# A nanobody against a bacterial cysteine methyltransferase

The starting design is a 121-residue nanobody that sets all three CDRs against a largely helical face of a bacterial cysteine methyltransferase.

Target: MDRAQFYKEVYSITKEIPYGNVFTYGKIAQLIGNPQYSRMVGQALSYAPKEEDLPCHRVVNSQGRLVPSWQKQKELLEKEGITFKRNGCVNMSKHLWDITGSLTSTIGISPTSATWQ

Starting design: QVQLVESGGALVQPGGSLRLSCAASGFTSGVLLARWYRQAPGKEREWVAYIGISPSNTSYEDSVKGRFTISRDDARNTVYLQMNSLKPEDTAVYYCAKRFLGPDGSVYTSWGQGTQVTVSS

Folding the sequences together gives this model.
Amino acid sequence: MDRAQFYKEVYSITKEIPYGNVFTYGKIAQLIGNPQYSRMVGQALSYAPKEEDLPCHRVVNSQGRLVPSWQKQKELLEKEGITFKRNGCVNMSKHLWDITGSLTSTIGISPTSATWQ
Amino acid sequence: QVQLVESGGALVQPGGSLRLSCAASGFTSGVLLARWYRQAPGKEREWVAYIGISPSNTSYEDSVKGRFTISRDDARNTVYLQMNSLKPEDTAVYYCAKRFLGPDGSVYTSWGQGTQVTVSS
């Protein structure tokens, strides 16, 4: 996969993160098919086209850590109802996007016997 | 793991329409995203259309935009390609590829065998 295709896939996945949820660089890289590319995910998001209006603020690391140099990120997440632990990380157990649940909401069916790990 | 079967390819006249289907069999926890590709004789396989987790998150190769529509029906585990205003240049074997979330948390891609579309008078 070349760099341009990788960037397009990062943006396509980031666009899907629902309001009030977060996702991680590592999980985006995993959905693209290579979990070792999490740094490239961060790079791609730093170049996100402004006209795309992507919810880049909803992407955090696996521990829920925000981008240190992006002071507005926390404010944007708080407007969406995201809560934080005392160490300043997102409460991932509450807000991490469960993409199997998003499939259910998007298509209007319940996963009656499916489990997500 | 998951087996994909394309169907709906046929011989049609220019200006005609076809609807391709890409059905999944076997157990799956859900289709994450899907693509249609095509390969004409003597040419490289080219991307045609994409659909994301959200049914409204679609995109198309320029030469098919406005004529082809990708859609999904997750209750039937099926992705469709509606092809209208078909041209001889659309003649190709059409393939679907789906990305799935596996039970171990891994992401898998599965391909179909292809379905032949021929547009000629």

Numbering is sequential along each chain and follows no antibody scheme. All structures and effects here are model predictions, untested by experiment.

In CDR1, Leu32 rests on target Ile99 and Arg35 forms a salt bridge with target Glu9. In CDR2, Tyr50 lies against target Ser12, while Ile53, Ser54 and Asn57 hydrogen-bond to target Glu16. CDR3 pairs Arg99 with target Glu9 and also reaches target Gln30, Leu31, Ile32 and Thr100.

Each candidate is made from, and compared with, the best design so far, called the parent. Substitutions are always in the binder.

## Ile53Gly/Ser54Arg

Both original CDR2 residues hydrogen-bond through their backbones to target Glu16, and Ile53 lies against target Trp97 and Leu103. The candidate's predicted affinity comes out behind the parent's. No reliable pose emerges. Lost hydrophobic packing may contribute, but the two effects cannot be separated.

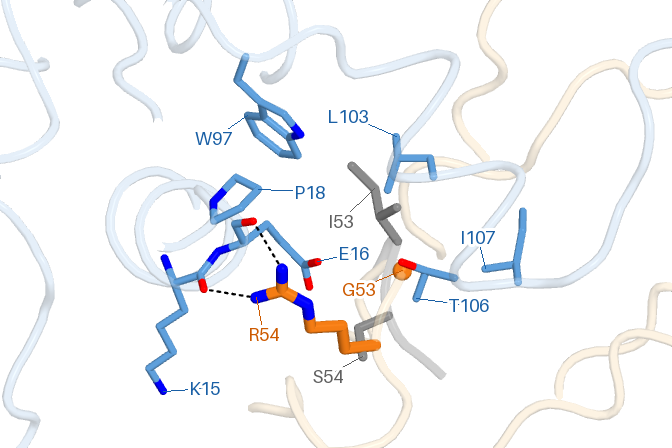
Ile53Gly/Ser54Arg, with old side chains gray, new ones orange and target residues, including Glu16, Trp97 and Leu103, blue. Each close-up shows one of several predicted models, with close polar atoms joined by dashes; only those that persist from model to model count as bonds in the text.

## Asn57Arg/Ser106Tyr

Asn57 hydrogen-bonds to target Glu16, while Ser106 in CDR3 grazes target Gln30. In this candidate, the modelled interaction weakens. Its placement is uncertain, so contacts cannot show which of the larger side chains is responsible.

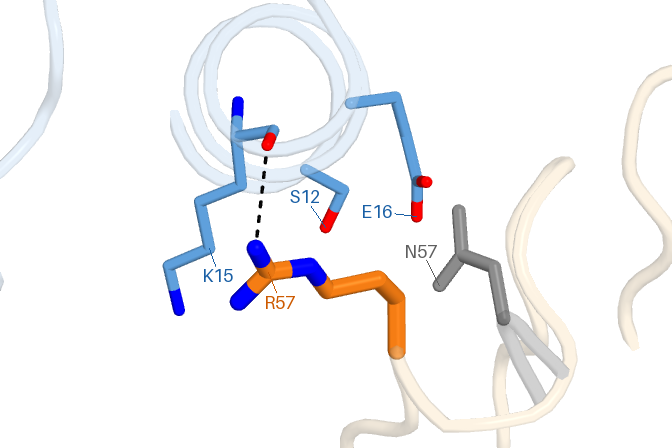
Asn57Arg with target Ser12, Lys15 and Glu16.

## Ile53Lys

Lysine replaces the isoleucine that rests on target Trp97 and Leu103. All told, the candidate is predicted to bind more weakly. It has no dependable pose, but a charge probably suits this hydrophobic patch poorly, even with target Glu16 nearby.

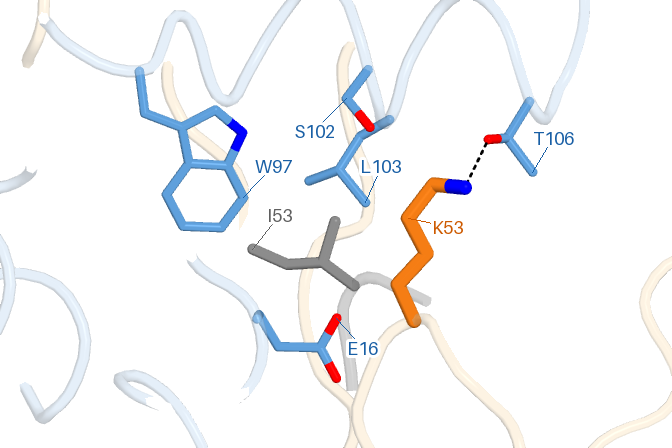
Ile53Lys with target Glu16, Trp97 and Leu103.

## Ser106Asp

Aspartate replaces the CDR3 serine that brushes target Gln30. Computed affinity falls behind the parent's. The new pose is uncertain, and so faint an original contact does not explain the loss.

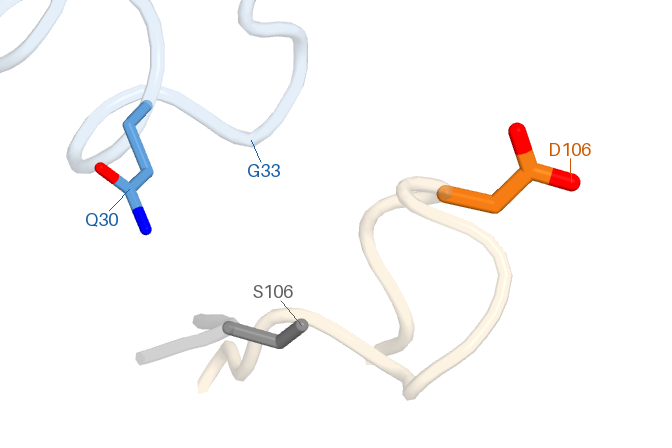
Ser106Asp laid onto the parent's pose, with target Gln30 and Gly33.

## Leu33Phe

Leu33 in CDR1 has no stable contact with the target. With phenylalanine here, the predicted interaction strengthens, and the candidate becomes the parent. The binder shifts, Phe33 settles against target Ile13, and Ile53 adds packing against target Glu16. The larger ring probably reaches hydrophobic surface that leucine misses.

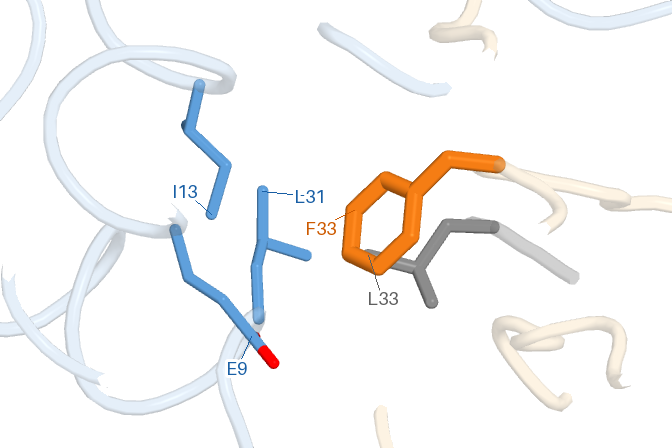
Leu33Phe with target Glu9, Ile13 and Leu31.

## Leu101Ile

In the new parent, Leu101 of CDR3 lies against target Leu103 and Trp116. The isoleucine candidate is expected to bind more weakly. Ile101 only skims target Ile99 and Thr100, the pose moves, and Gly105 loses its backbone hydrogen bond to target Gln30. Branching nearer the backbone may fit this arrangement of the loop less well.

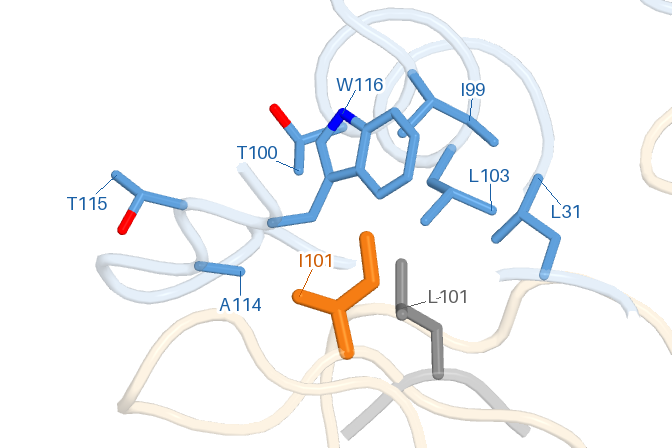
Leu101Ile with target Ile99, Thr100, Leu103 and Trp116.

## Thr28Ile/Leu101Asp

Thr28 in CDR1 grazes target Thr106, and Leu101 meets target Leu103 and Trp116. Predicted affinity comes out far behind the parent's, with no reliable pose. A carboxylate among hydrophobic groups is a plausible cause, although neither substitution is tested alone.

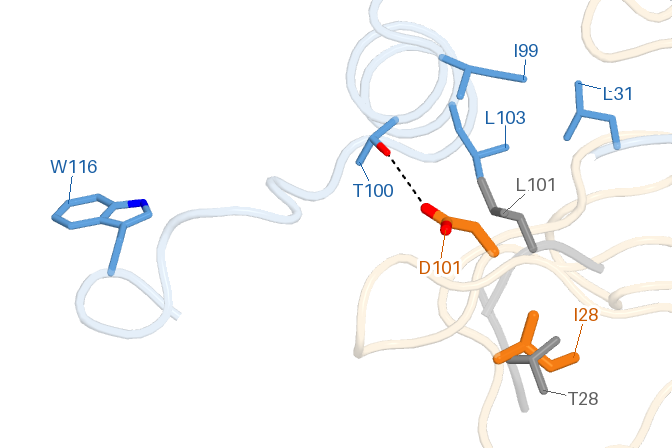
Thr28Ile/Leu101Asp with target Ile99, Leu103 and Trp116.

## Leu32Gln/Gly105Trp

Binder Leu32 now contacts target Leu31 and Leu103, and the Gly105 backbone hydrogen-bonds to target Gln30. The modelled interaction is greatly weakened, and the binder cannot be placed with confidence. Added polarity at 32, added bulk at 105, or both could be responsible.

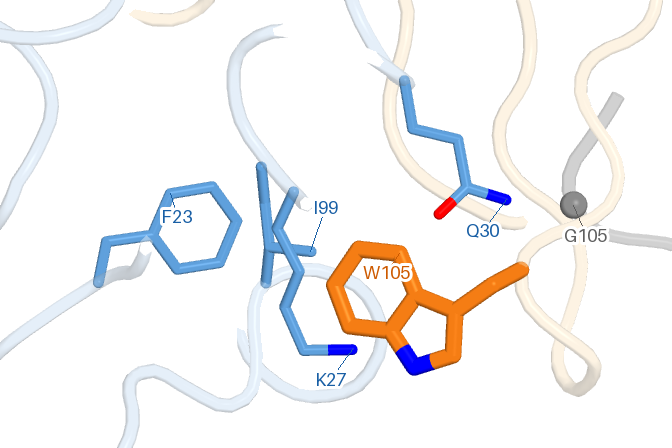
Gly105Trp with target Phe23, Lys27, Gln30 and Ile99.

## Val107Leu

Val107 in CDR3 rests on target Leu31. The leucine candidate is predicted to bind more strongly and becomes the parent. Leu107 spans target Gln30, Leu31 and Trp116, suggesting that its extra reach helps.

The binder also resettles. Phe33 moves from target Ile13 to target Leu31, Arg35 hydrogen-bonds to the backbone of target Ile32, and framework Trp47 meets target Gln5. The gains apparently outweigh losing the Arg99 salt bridge to target Glu9 and the packing of Ile53 against target Glu16.

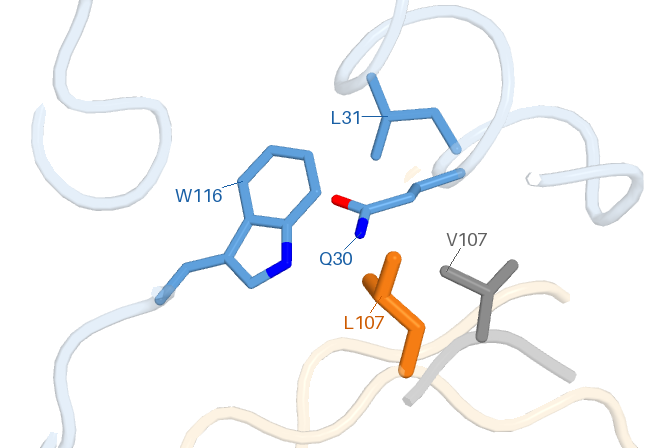
Val107Leu with target Gln30, Leu31 and Trp116.

## Thr109Glu

Thr109 in CDR3 makes no lasting target contact. Set against the parent, the candidate's computed affinity comes out behind. Glu109 makes none either. Binder Lys65 is no longer close to target Lys8, which should ease repulsion, so the contacts leave the result unexplained.

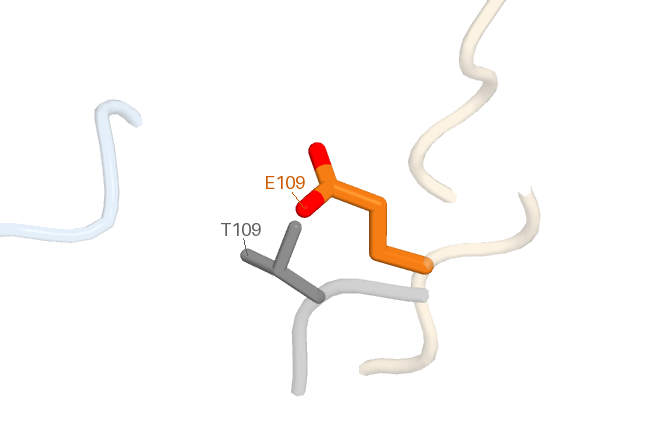
Thr109Glu, with no target residue close enough to draw.

## Ala34Glu

Ala34 sits between two CDR1 contact residues without itself engaging the target. With glutamate, the predicted interaction weakens sharply. Glu34 also finds no target partner, but the pose shifts, and target Lys8 loses both its hydrogen bond to the Tyr60 backbone and its proximity to binder Lys65. A larger, charged group may disturb the nanobody's own packing.

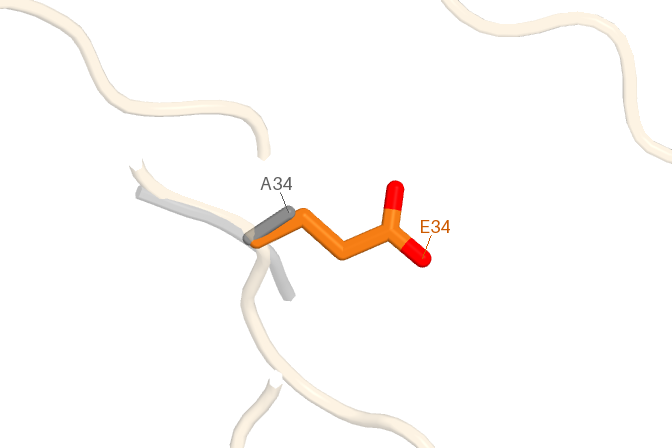
Ala34Glu, with the parent laid onto the new pose and no target residue close enough to draw.

## Gly105Leu

Gly105 now only brushes target Thr115 and Trp116. Overall, the leucine candidate is predicted to bind far more weakly. Leu105 presses against both residues, and the binder moves. It gains contacts with target Ser12 and Glu16 but loses those of Phe33 with target Leu31, Arg35 with the target Ile32 backbone, and Tyr37 with target Gln5. Local packing seems to come at the expense of the wider fit.

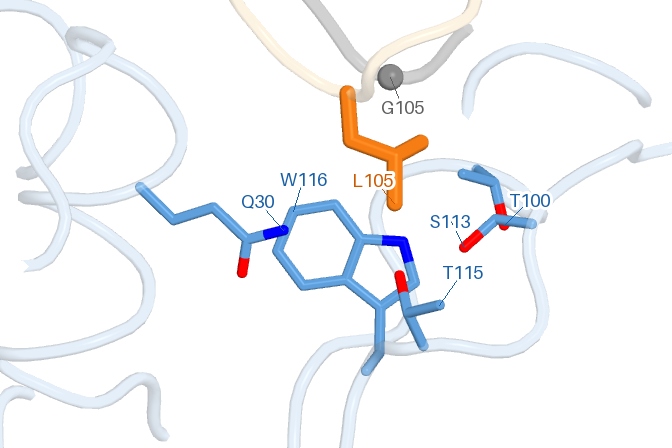
Gly105Leu, with the parent laid onto the new pose, near target Gln30, Thr115 and Trp116.

## Gly105Arg

Arginine replaces the same glycine beside target Thr115 and Trp116. Predicted affinity comes out about even, and the parent stays. Arg105 touches both just as lightly. Size alone therefore seems not to be the obstacle here, perhaps because a flexible, charged side chain can turn toward solvent.

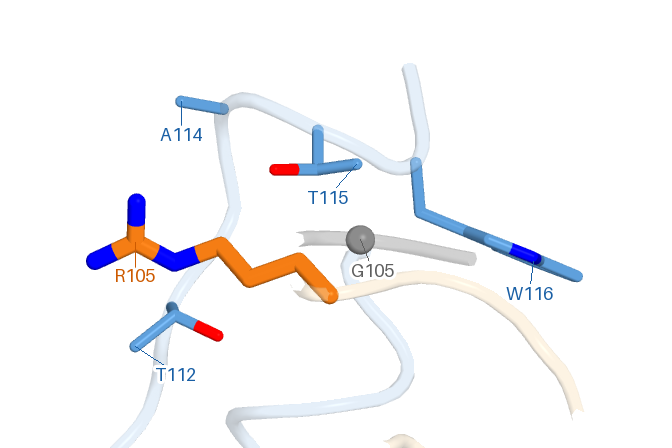
Gly105Arg with target Ala114, Thr115 and Trp116.

## Arg35Gln/Asn57Gln

Arg35 pairs with target Glu9 and hydrogen-bonds to the target Ile32 backbone, while Asn57 bonds to target Glu16 and the target Ser12 backbone. The modelled interaction is much weakened, and no trustworthy pose results. Removing a charge and lengthening an amide could each disrupt a polar anchor, but their shares are unknown.

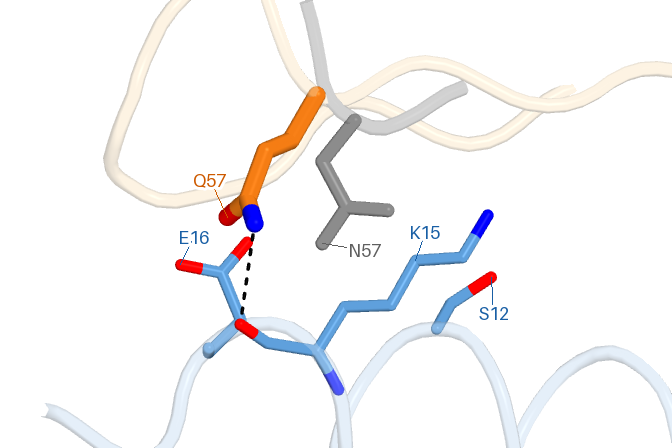
Asn57Gln with target Ser12, Lys15 and Glu16.

## Leu32Ile/Leu101Ile

Both binder leucines lie against target Leu103, and Leu32 also meets target Ile99. All told, the candidate is expected to bind more strongly, and it becomes the parent. Binder Ile32 only skims target Leu31, Ile99 and Leu103, while Ile101 nestles against target Thr100 and Trp116.

Leu101Ile alone is unfavorable in an earlier parent, so its effect may depend on binder Ile32 or on the pose that accompanies Leu107. Neither substitution can be credited separately.

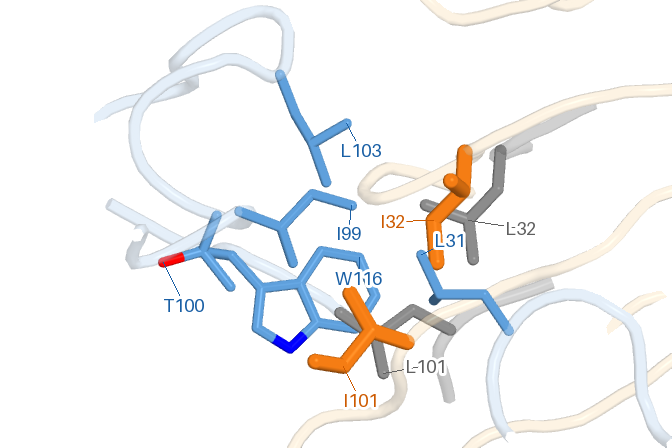
Leu32Ile/Leu101Ile with target Leu31, Ile99, Thr100, Leu103 and Trp116.

## Ser56Gly/Tyr108Phe

Neither Ser56 in CDR2 nor Tyr108 in CDR3 steadily contacts the target. Computed affinity comes out about level, so the parent is kept. The new residues also stay clear. Phe33 gains packing against target Ile32 while Ile101 loses target Trp116, changes that may offset each other.

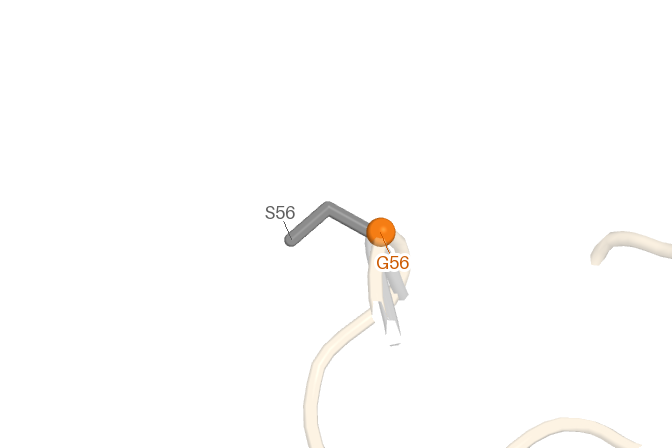
Ser56Gly, with no target residue close enough to draw.

## Asn57Asp

Asn57 hydrogen-bonds to target Glu16 and to both the backbone and side chain of target Ser12. With aspartate, the predicted interaction is greatly weakened. Asp57 gains a salt bridge to target Lys15, but loses those hydrogen bonds and sits near the like charge of target Glu16. The pose shifts, parting the Ile53 backbone from target Glu16, Tyr37 from target Gln5, and Trp47 from target Lys8. The site probably needs the hydrogen-bond donor that aspartate lacks.

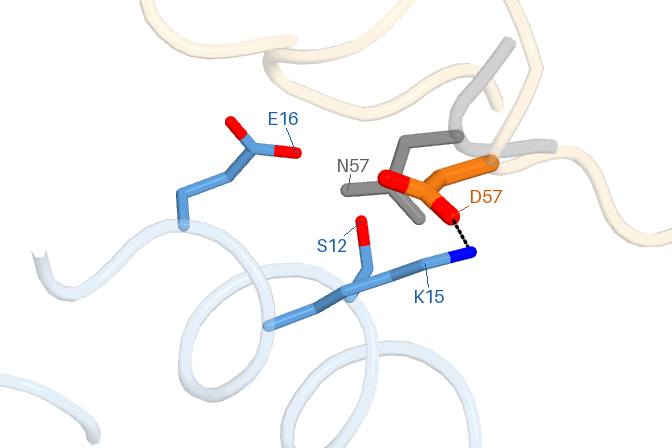
Asn57Asp with target Ser12, Lys15 and Glu16.

## Ile53Arg

Ile53 now lies among target Glu16, Trp97, Ile99, Ser102 and Leu103. The arginine candidate is predicted to bind far more weakly. Arg53 keeps the backbone bond to target Glu16 and adds a hydrogen bond to target Ser102, but no longer packs against target Glu16 or Trp97. Ser54 also loses a hydrogen bond to target Glu16, and Ile101 leaves target Trp116. As with lysine, a long, charged side chain seems ill suited to this mostly hydrophobic patch.

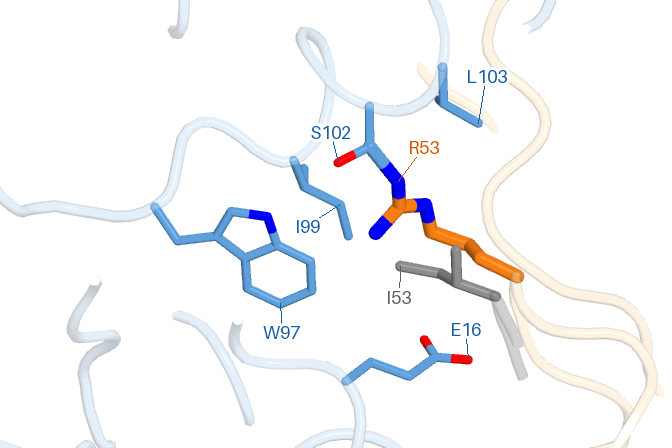
Ile53Arg with target Glu16, Trp97, Ile99, Ser102 and Leu103.

## Tyr108Phe

This substitution removes the hydroxyl of Tyr108, which has no stable target contact. Predicted affinity comes out about even, and the parent stays. Phe108 also remains off the target, suggesting that the hydroxyl matters little. Ile101 loses its packing against target Trp116 without evident cost.

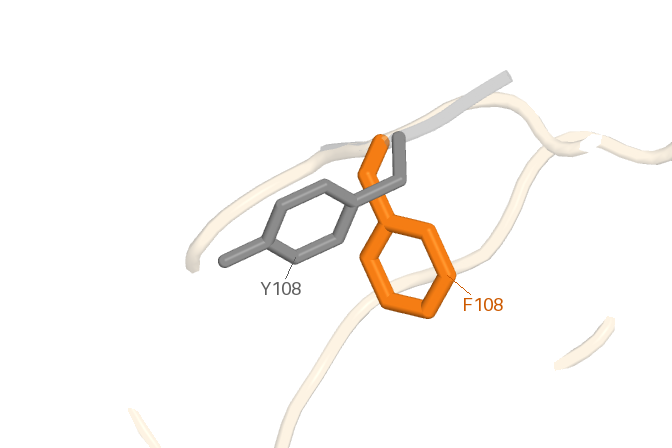
Tyr108Phe, with no target residue close enough to draw.

## Leu32Ile/Leu33Phe/Leu101Ile/Val107Leu

The best design carries these four substitutions. It is predicted to bind far more strongly than the starting design, and its interface is modelled with confidence.

Final design: QVQLVESGGALVQPGGSLRLSCAASGFTSGVIFARWYRQAPGKEREWVAYIGISPSNTSYEDSVKGRFTISRDDARNTVYLQMNSLKPEDTAVYYCAKRFIGPDGSLYTSWGQGTQVTVSS

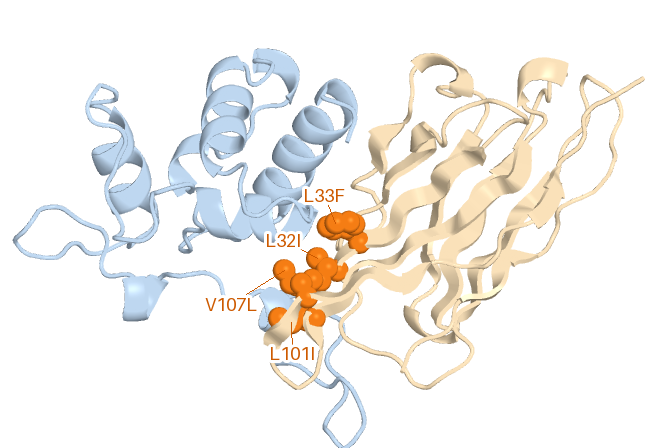
The final complex, with the target pale blue, the binder pale orange and side chains that differ from the start as orange spheres.

## What the predictions favor

The predictions favor a polar network along the target helix running from Gln5 to Glu16. Binder Arg35 supplies a positive charge for target Glu9, and Asn57 a short, neutral amide for target Ser12 and Glu16. Ser54 and the Ile53 backbone also hold target Glu16, while framework Tyr37, Trp47, Tyr60 and Asp62 cover target Gln5 and Lys8.

Beside this network, they favor well-fitted hydrophobic side chains: isoleucine at 53 against target Trp97, Ile99 and Leu103, and phenylalanine at 33 and leucine at 107 against target Leu31. Isoleucines at binder positions 32 and 101 are supported only as a pair.

They disfavor a positive charge at binder position 53, leucine at 105, and acidic residues at 34, 57, 106, 109 and possibly 101. A new salt bridge or packing contact is a poor trade when it costs established contacts elsewhere.